# Minibinder mutations against orotate phosphoribosyltransferase

The target was orotate phosphoribosyltransferase from Chloroflexota.

Target sequence: MKNKLNRLIEIAESSGAFKTGDFLLSSGKKSNIYFDGRIISLIPESLDIISNQILDKISSEKANVLAGPTLGADPIIGGTLIKAKEKEIPLRGAIVRKAAKEHGTGNQIEGMIRTTDKVIIVDDTCTTGGSLLMAAKAIENQGCSIVGIICVVDRDEGGRQYIEKAGYKFNSLLKVENYKLIPYV

Starting binder: NLRHGGRMLTLQVFYLDRRGRRRSAQFTVPDVSEARRIVEALERDGNRVKGAFAFDEDDDDFWIPLEVAR

Structure prediction before any mutation:
């Protein structure tokens, strides 16, 4: 049943998180689509859907930590932790900062992780895959295992291929195809 | 004021040093070419680079993962 993913698409469209048109991205690159994942991750109904979908992937991969790059991942991690608590599923969260401290502390990660942890990396959007892959490498640099990488929307801009080339399992809830959001099966 | 005009980038590198210890470092670089040169120099010095990323700290959408040796 894909009713929840179709509802998520409906919210993304009605909220303005997903639009079509002629846009200039902050990178200077042009696009016919606009997507701001934080809009839907900060709406209660869509965050509820996202969190439940992510928790299902966590259970299927037997992960015990959900991590991701700030800020896009932060609401998703928080929402999923609450869902895990409600269902009595053990889960911890971690947040990966862009920068480690220059003076050699090296701790780029907020939250408790251990070398035995099995970690899923999450973010709201995958474009080039750079931020997702950076987060994965930061977590691996602490000695943990990455069992999967998940985003809410894959923009189909090469990020999936780059992540998979790096050796990681990649999934998304939705993808952009022919200027439309569709479920990712 | 253009976001790419004259602004420095950050290079984040994750690597194993010559003794196999997990290390990370950040560098301020003027462009991606200098970022690549730093990665290449680290590898010539016997480090095993596990990941390298050039980004603009002021532009969340400007991320360039760099190729690394295996």
């Amino acid at each position: 049943m894909k009713n929840k993913l179709n509802r998520l698409i409906e919210i993304a469209e009605s909220s303005g998180a997903f639009k079509t048109g002629d846009f200039l991205l902050s990178s200077g690159k042009k696009s016919n689509i606009y997507f701001d994942g934080r809009i839907i991750s900060l709406i209660p109904e869509s965050l509820d859907i996202i969190s439940n979908q992510i928790l299902d992937k966590i259970s299927s991969e037997k992960a015990n930590v959900l991590a991701g790059p700030t800020l896009g991942a932060d609401p998703i991690i928080g929402g999923t932790l609450i869902k895990a608590k409600e269902k009595e599923i053990p889960l911890r969260g971690a947040i990966v900062r862009k920068a480690a401290k220059e003076h050699g502390t090296g701790n780029q990660i907020e939250g408790m992780i251990r070398t035995t942890d099995k970690v899923i990396i999450v973010d709201d959007t995958c474009t080039t895959g750079g931020s997702l892959l950076m987060a994965a490498k930061a977590i691996e640099n602490q000695g943990c295992s990455i069992v999967g990488i998940i985003c809410v929307v894959d923009r189909d801009e090469g990020g999936r291929q780059y992540i998979e080339k790096a050796g990681y399992k990649f999934n998304s809830l939705l993808k952009v195809e022919n200027y439309k959001l569709i479920p990712y099966v | 004021n253009l976001r790419h005009g004259g602004r420095m980038l950050t290079l984040q590198v994750f690597y194993l040093d010559r003794r196999g210890r997990r290390r990370s470092a950040q560098f301020t670089v003027p462009d991606v070419s200098e970022a690549r040169r730093i990665v290449e120099a680290l590898e010539r010095d016997g480090n095993r680079v596990k990941g390298a990323f050039a980004f603009d700290e002021d532009d969340d959408d400007f991320w360039i993962p760099l190729e690394v040796a295996r």

Nothing here was measured; all structures and outcomes were computed predictions.

1. Predicted binding verdict, F53S in the binder: much worse. On strand 3, F53 had rested against the target's helical L133, M134 and K137. With serine, the binder could not be placed reliably, probably because a small polar side chain left that greasy surface uncovered. The starting binder remained the parent sequence.

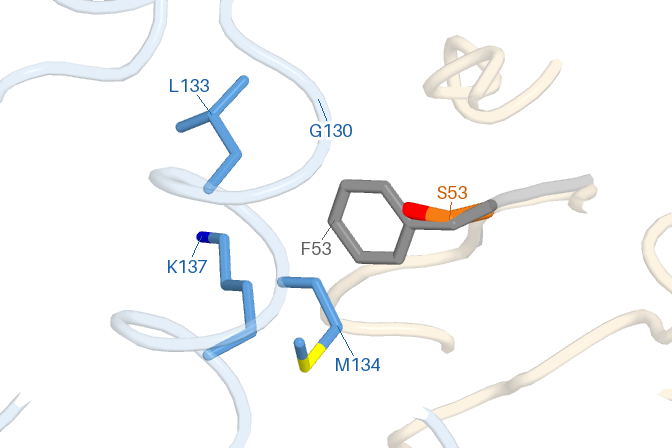
F53S near target G130, L133, M134 and K137, with the old side chain gray, the new one orange and target residues blue. These views use one predicted model apiece and draw its polar contacts as dashes; some don't hold up in repeat predictions, and the text doesn't count them.

2. The D61N/P65I variant's predicted affinity for the target increased. Loop residue D61 had grazed target S26, and P65 on strand 4 had met target G130 and Y162; neither replacement held a steady contact. The binder shifted, bringing its Q12 and F55 onto target M134 and its D59 onto target K98, while its D60 lost a salt bridge to that lysine. Neither mutation could be credited alone, and both entered the parent sequence.

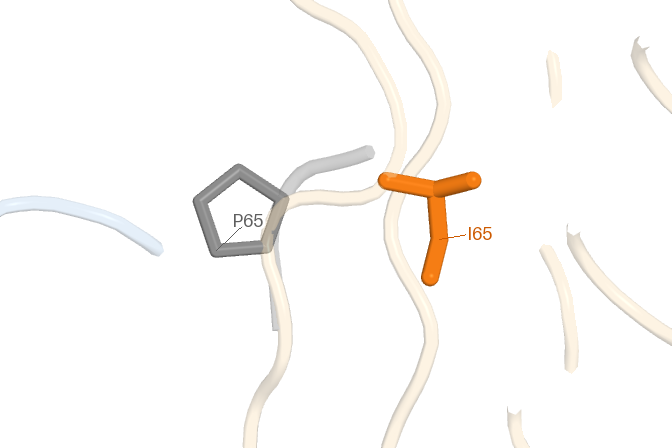
P65I, with the old binder overlaid on the new pose and no target residue near enough to draw.

3. Per the model, R22G/Q26Y probably did not alter affinity. On strand 2, glycine gave up most of R22's contact with target N141 and G143. Tyrosine lost Q26's hydrogen bond to the target K98 backbone but lay against target A99 and A100. The binder moved, and its D56, D60 and W63 engaged target K98, perhaps offsetting the losses. Neither mutation was kept.

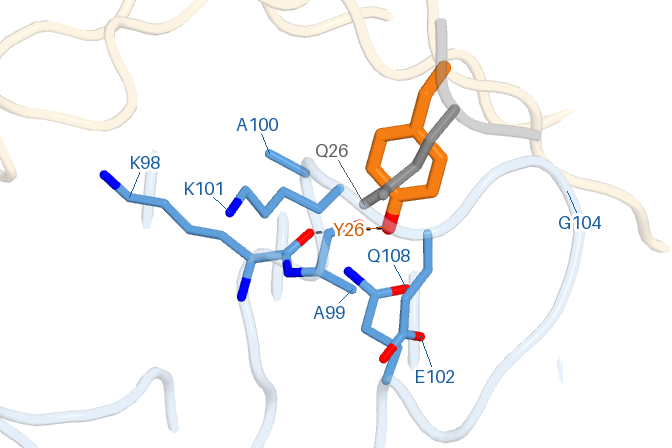
Q26Y near target K98, A99, A100 and K101.

4. What F14E did, in the prediction, was reduce binding sharply, and it was dropped. On strand 1, F14 had covered target M134, K137, A138 and N141. Glutamate left no dependable binding geometry, suggesting that this helical patch could not bury a charge in place of a ring.

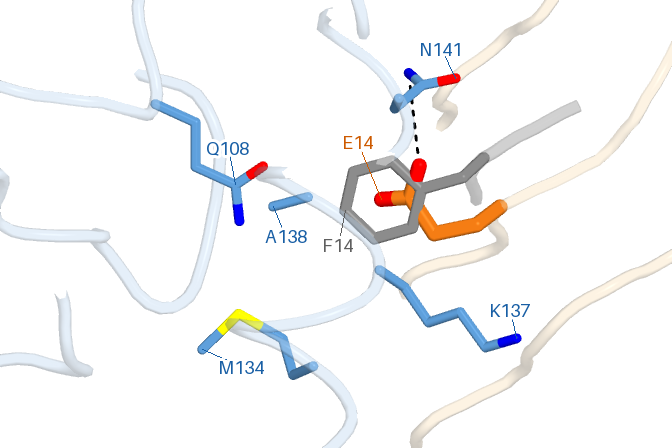
F14E near target M134, K137, A138 and N141.

5. Modelled binding verdict, F53W: worse, so the parent sequence stood. Tryptophan reached the same target L133, M134 and K137 as phenylalanine, but binder F14 came off target M134 and the binder R23 backbone lost its hydrogen bond to target N141. The larger ring may have disturbed the neighbouring fit.

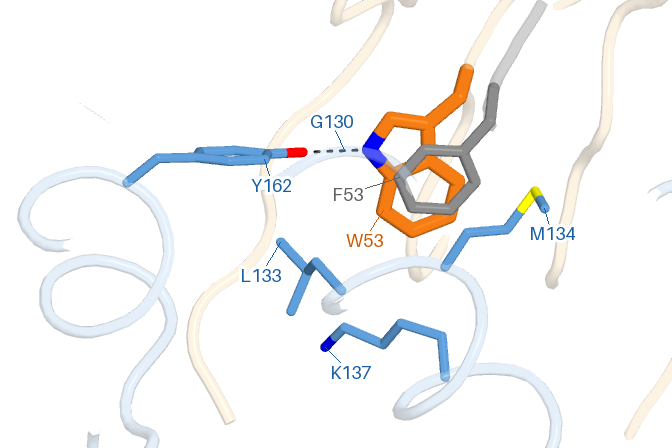
F53W near target L133, M134, K137 and Y162.

6. The E67D variant's computed affinity was maintained. The shorter acid on strand 4 traded contact with target A166 for a salt bridge to target K165. Binder R70 meanwhile lost its salt bridge to target E140, so gains and losses may have cancelled. The parent sequence kept E67.

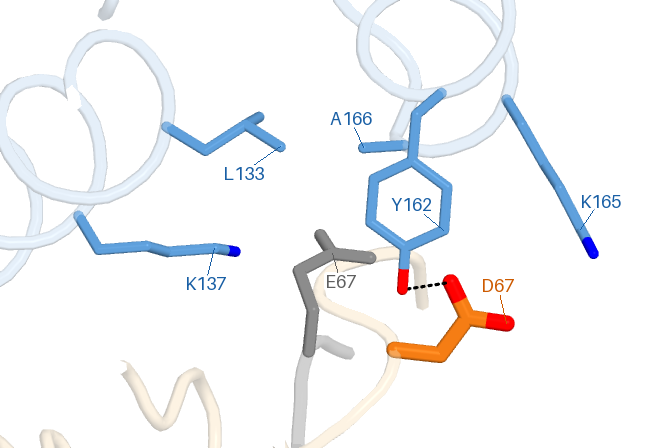
E67D near target Y162, K165 and A166.

7. Per the model, Y15H probably left affinity unchanged, and it was not adopted. Both rings at this strand 1 position only brushed target N141, so there was apparently little to gain or lose.

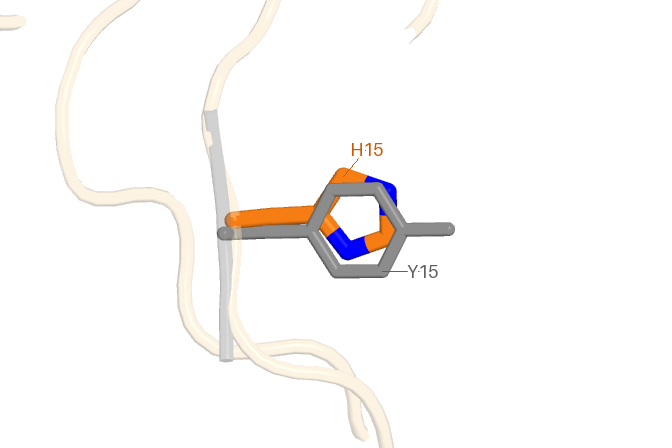
Y15H, with no target residue close enough to show.

8. What F53W/R70Y did was greatly reduce predicted binding, and the pair was discarded. W53 added target G130 to the contacts of F53, but the binder shifted and its F14 again left target M134. At the binder's end, tyrosine lost R70's salt bridge to target E140 and its hydrogen bonds to the target I146 and A166 backbones. The drop exceeded that for F53W alone, suggesting that R70Y added a cost in this combination.

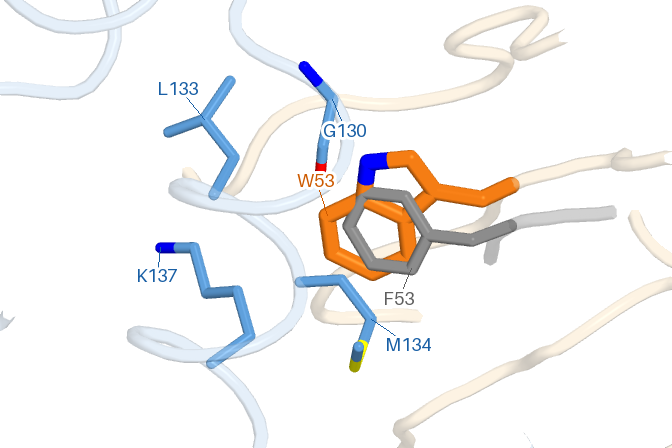
F53W near target G130, L133, M134 and K137.

9. Predicted binding verdict, F14D/T28Y: much worse, and neither was retained. F14 had covered the target helix from M134 to N141, whereas T28 on strand 2 had only skimmed target K101. The variant had no trustworthy placement. By analogy with F14E, the acid was the likelier cause, although T28Y was not tested alone.

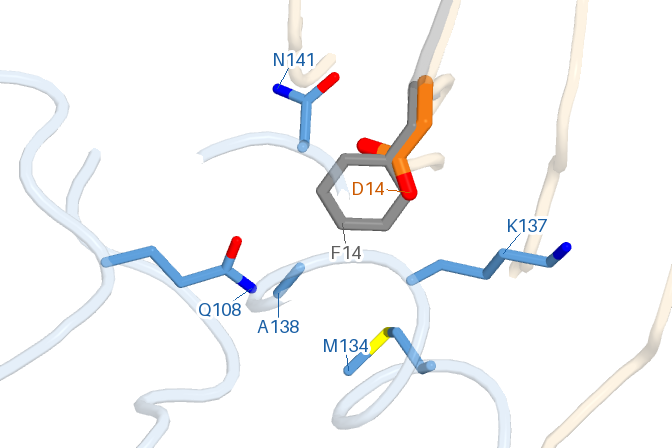
F14D, overlaid on the earlier pose, near target M134, K137, A138 and N141.

10. The R70N variant's expected affinity held steady. Asparagine gave up the salt bridge to target E140 and the nearby backbone hydrogen bonds, staying only faintly in touch with target A166 and G167, while binder F62 reached target K98. Those terminal bonds therefore looked dispensable, though R70 stayed in the parent sequence.

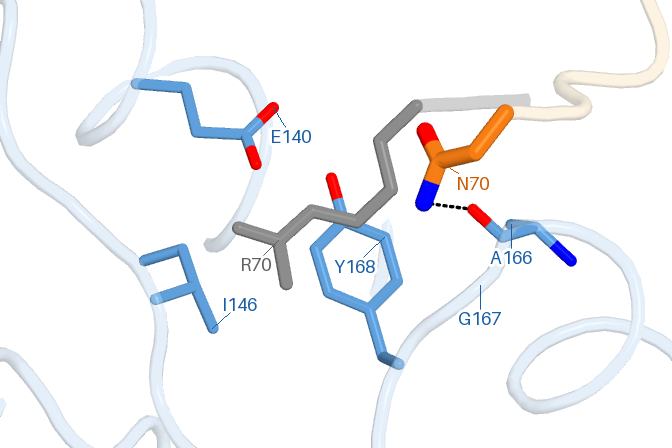
R70N near target E140, I146, A166 and G167.

11. Per the model, F53Q lowered affinity severely, and it was rejected. Without the ring against target L133, M134 and K137, no convincing complex formed. Glutamine is longer than serine yet fared similarly, which pointed to a need for nonpolar surface as well as size.

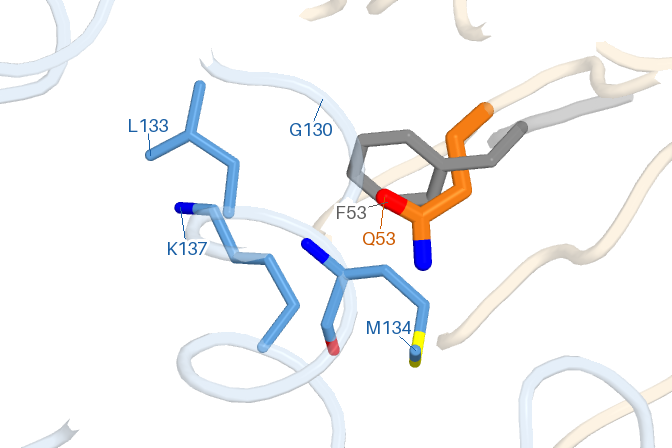
F53Q near target G130, L133, M134 and K137.

12. What F62Q/I64N did was cut modelled binding steeply, so the parent sequence stood. On strand 4, F62 had lain against target G130, S131 and M134, and I64 against target G130 and Y162. The polar pair left the binder's position uncertain, plausibly because it removed the hydrophobic cover over that glycine. The two effects could not be separated.

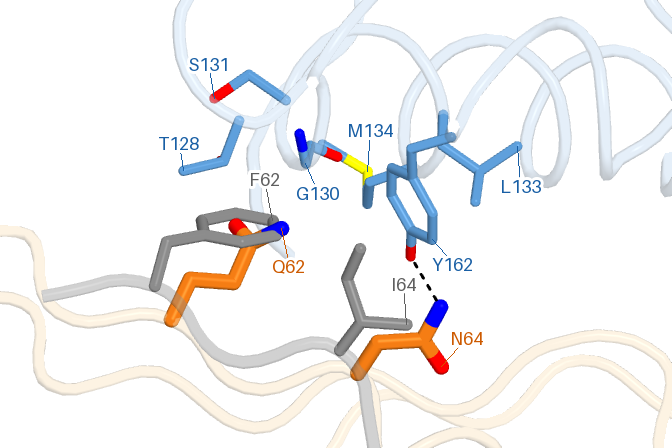
F62Q/I64N near target G130, S131, M134 and Y162.

13. Computed binding verdict, Q26H/K50R: steady. Histidine stayed against target A99, reached target K101 and moved the hydrogen bond from the target backbone at K98 to A100, apparently an even exchange. On strand 3, arginine made as little contact with target K137 as lysine had. Neither was carried forward.

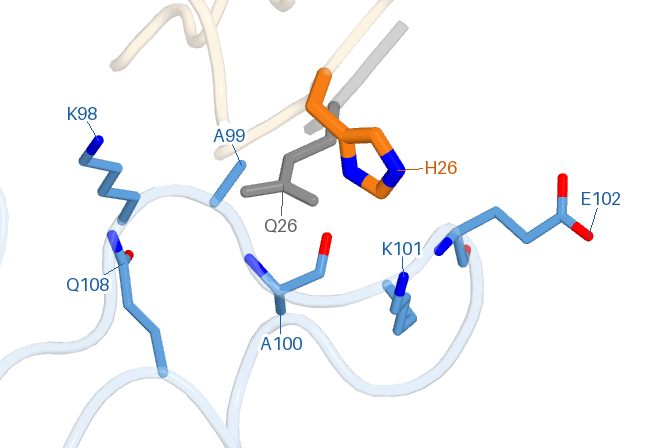
Q26H near target K98, A99, A100 and K101.

14. The R22Q/D59Q variant's predicted affinity decreased, and it was set aside. Q22 kept contact with target N141 but not G143, and the binder R23 backbone lost its hydrogen bond to target N141. Loop residue Q59 still touched target K98 but lacked aspartate's salt bridge. Losing that charge pair was a plausible cause, though neither mutation was isolated.

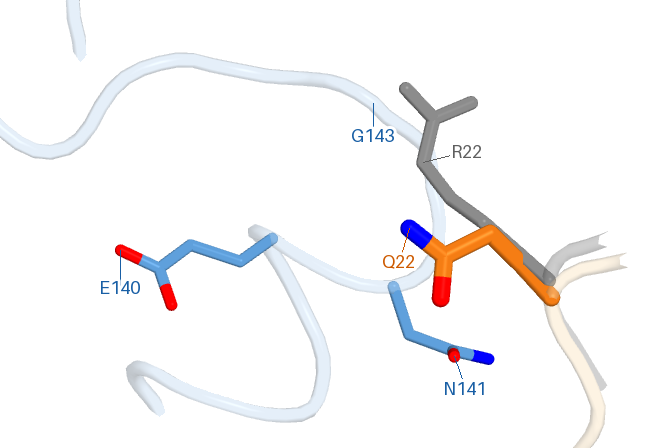
R22Q near target E140, N141 and G143.

15. Per the model, I64K probably made no difference to affinity, and it was not kept. Lysine let go of target G130 and Y162, and the binder shifted, losing its D59 salt bridge to target K98. The contacts did not explain this tolerance, but it hinted that F62Q had been the costlier half of F62Q/I64N.

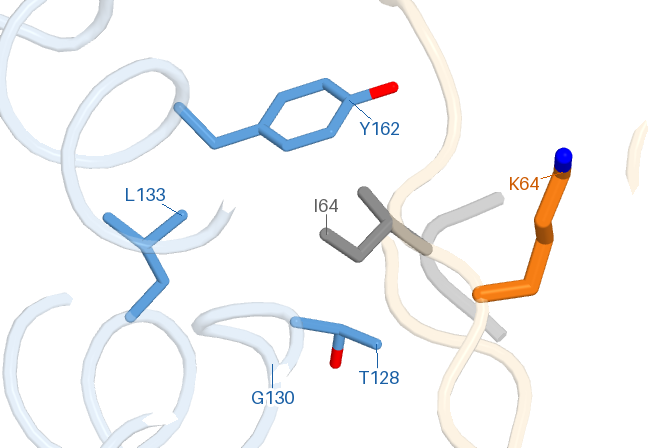
I64K near target T128, G130, L133 and Y162.

16. What D60H did, basically, was leave predicted binding as it was. In the loop, histidine stayed against target S26 but lost the hydrogen bond to it and the contact with target S27, suggesting that these contributed little. The parent sequence retained D60.

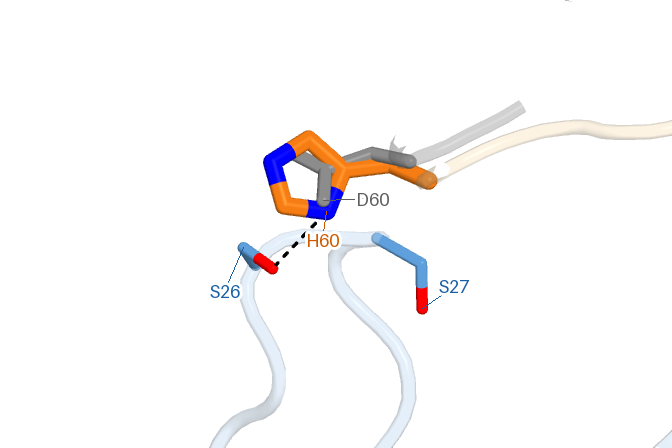
D60H near target S26 and S27.

17. Predicted binding verdict, P30R: improved, and it joined the parent sequence. Neither residue at this loop position touched the target steadily, so the effect was presumably indirect, perhaps through a freer backbone. The binder shifted: its D56 backbone hydrogen-bonded to target K98, its D59 did so to target S26, and its D60 formed a salt bridge with target R38. Binder Q12 and F55 left target M134.

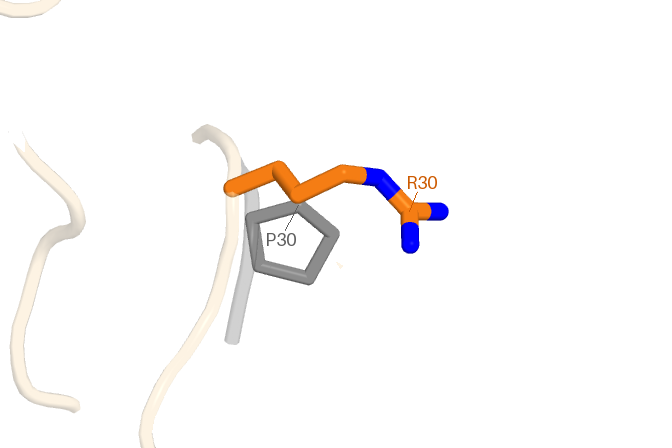
P30R, with no target residue within drawing distance.

The best design overall carried P30R/D61N/P65I. It was predicted to bind far better than the starting binder, with a confidently modelled interface.

Final binder: NLRHGGRMLTLQVFYLDRRGRRRSAQFTVRDVSEARRIVEALERDGNRVKGAFAFDEDDDNFWIILEVAR

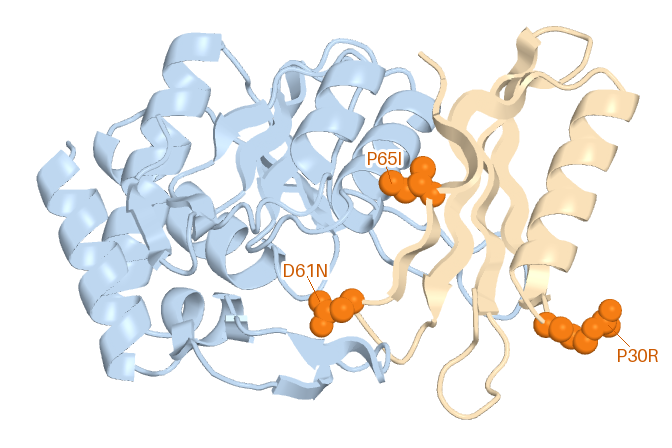
The final complex, with the target pale blue, the binder pale orange and side chains that differ from the start as orange spheres.

The predictions favored hydrophobic cover along the target helix from G130 to N141, carried by phenylalanines at binder positions 14 and 53. Strand 4 extended that cover to target G130 and Y162, through W63 and I65 in the final design and through F62 and I64 in the preceding parent sequence. Beside this core, the final pose placed the binder's acidic D59 and D60 against target S26, R38 and K98. Both predicted gains came with a shifted pose and included a proline replacement, so backbone fit may have mattered too.

Binder positions 15, 26, 50 and 67 tolerated the substitutions tried. The predictions argued against an acid at 14, a polar residue or the bulkier tryptophan at 53, polar residues at 62 and 64 together, and removing the charges at 22 and 59 together.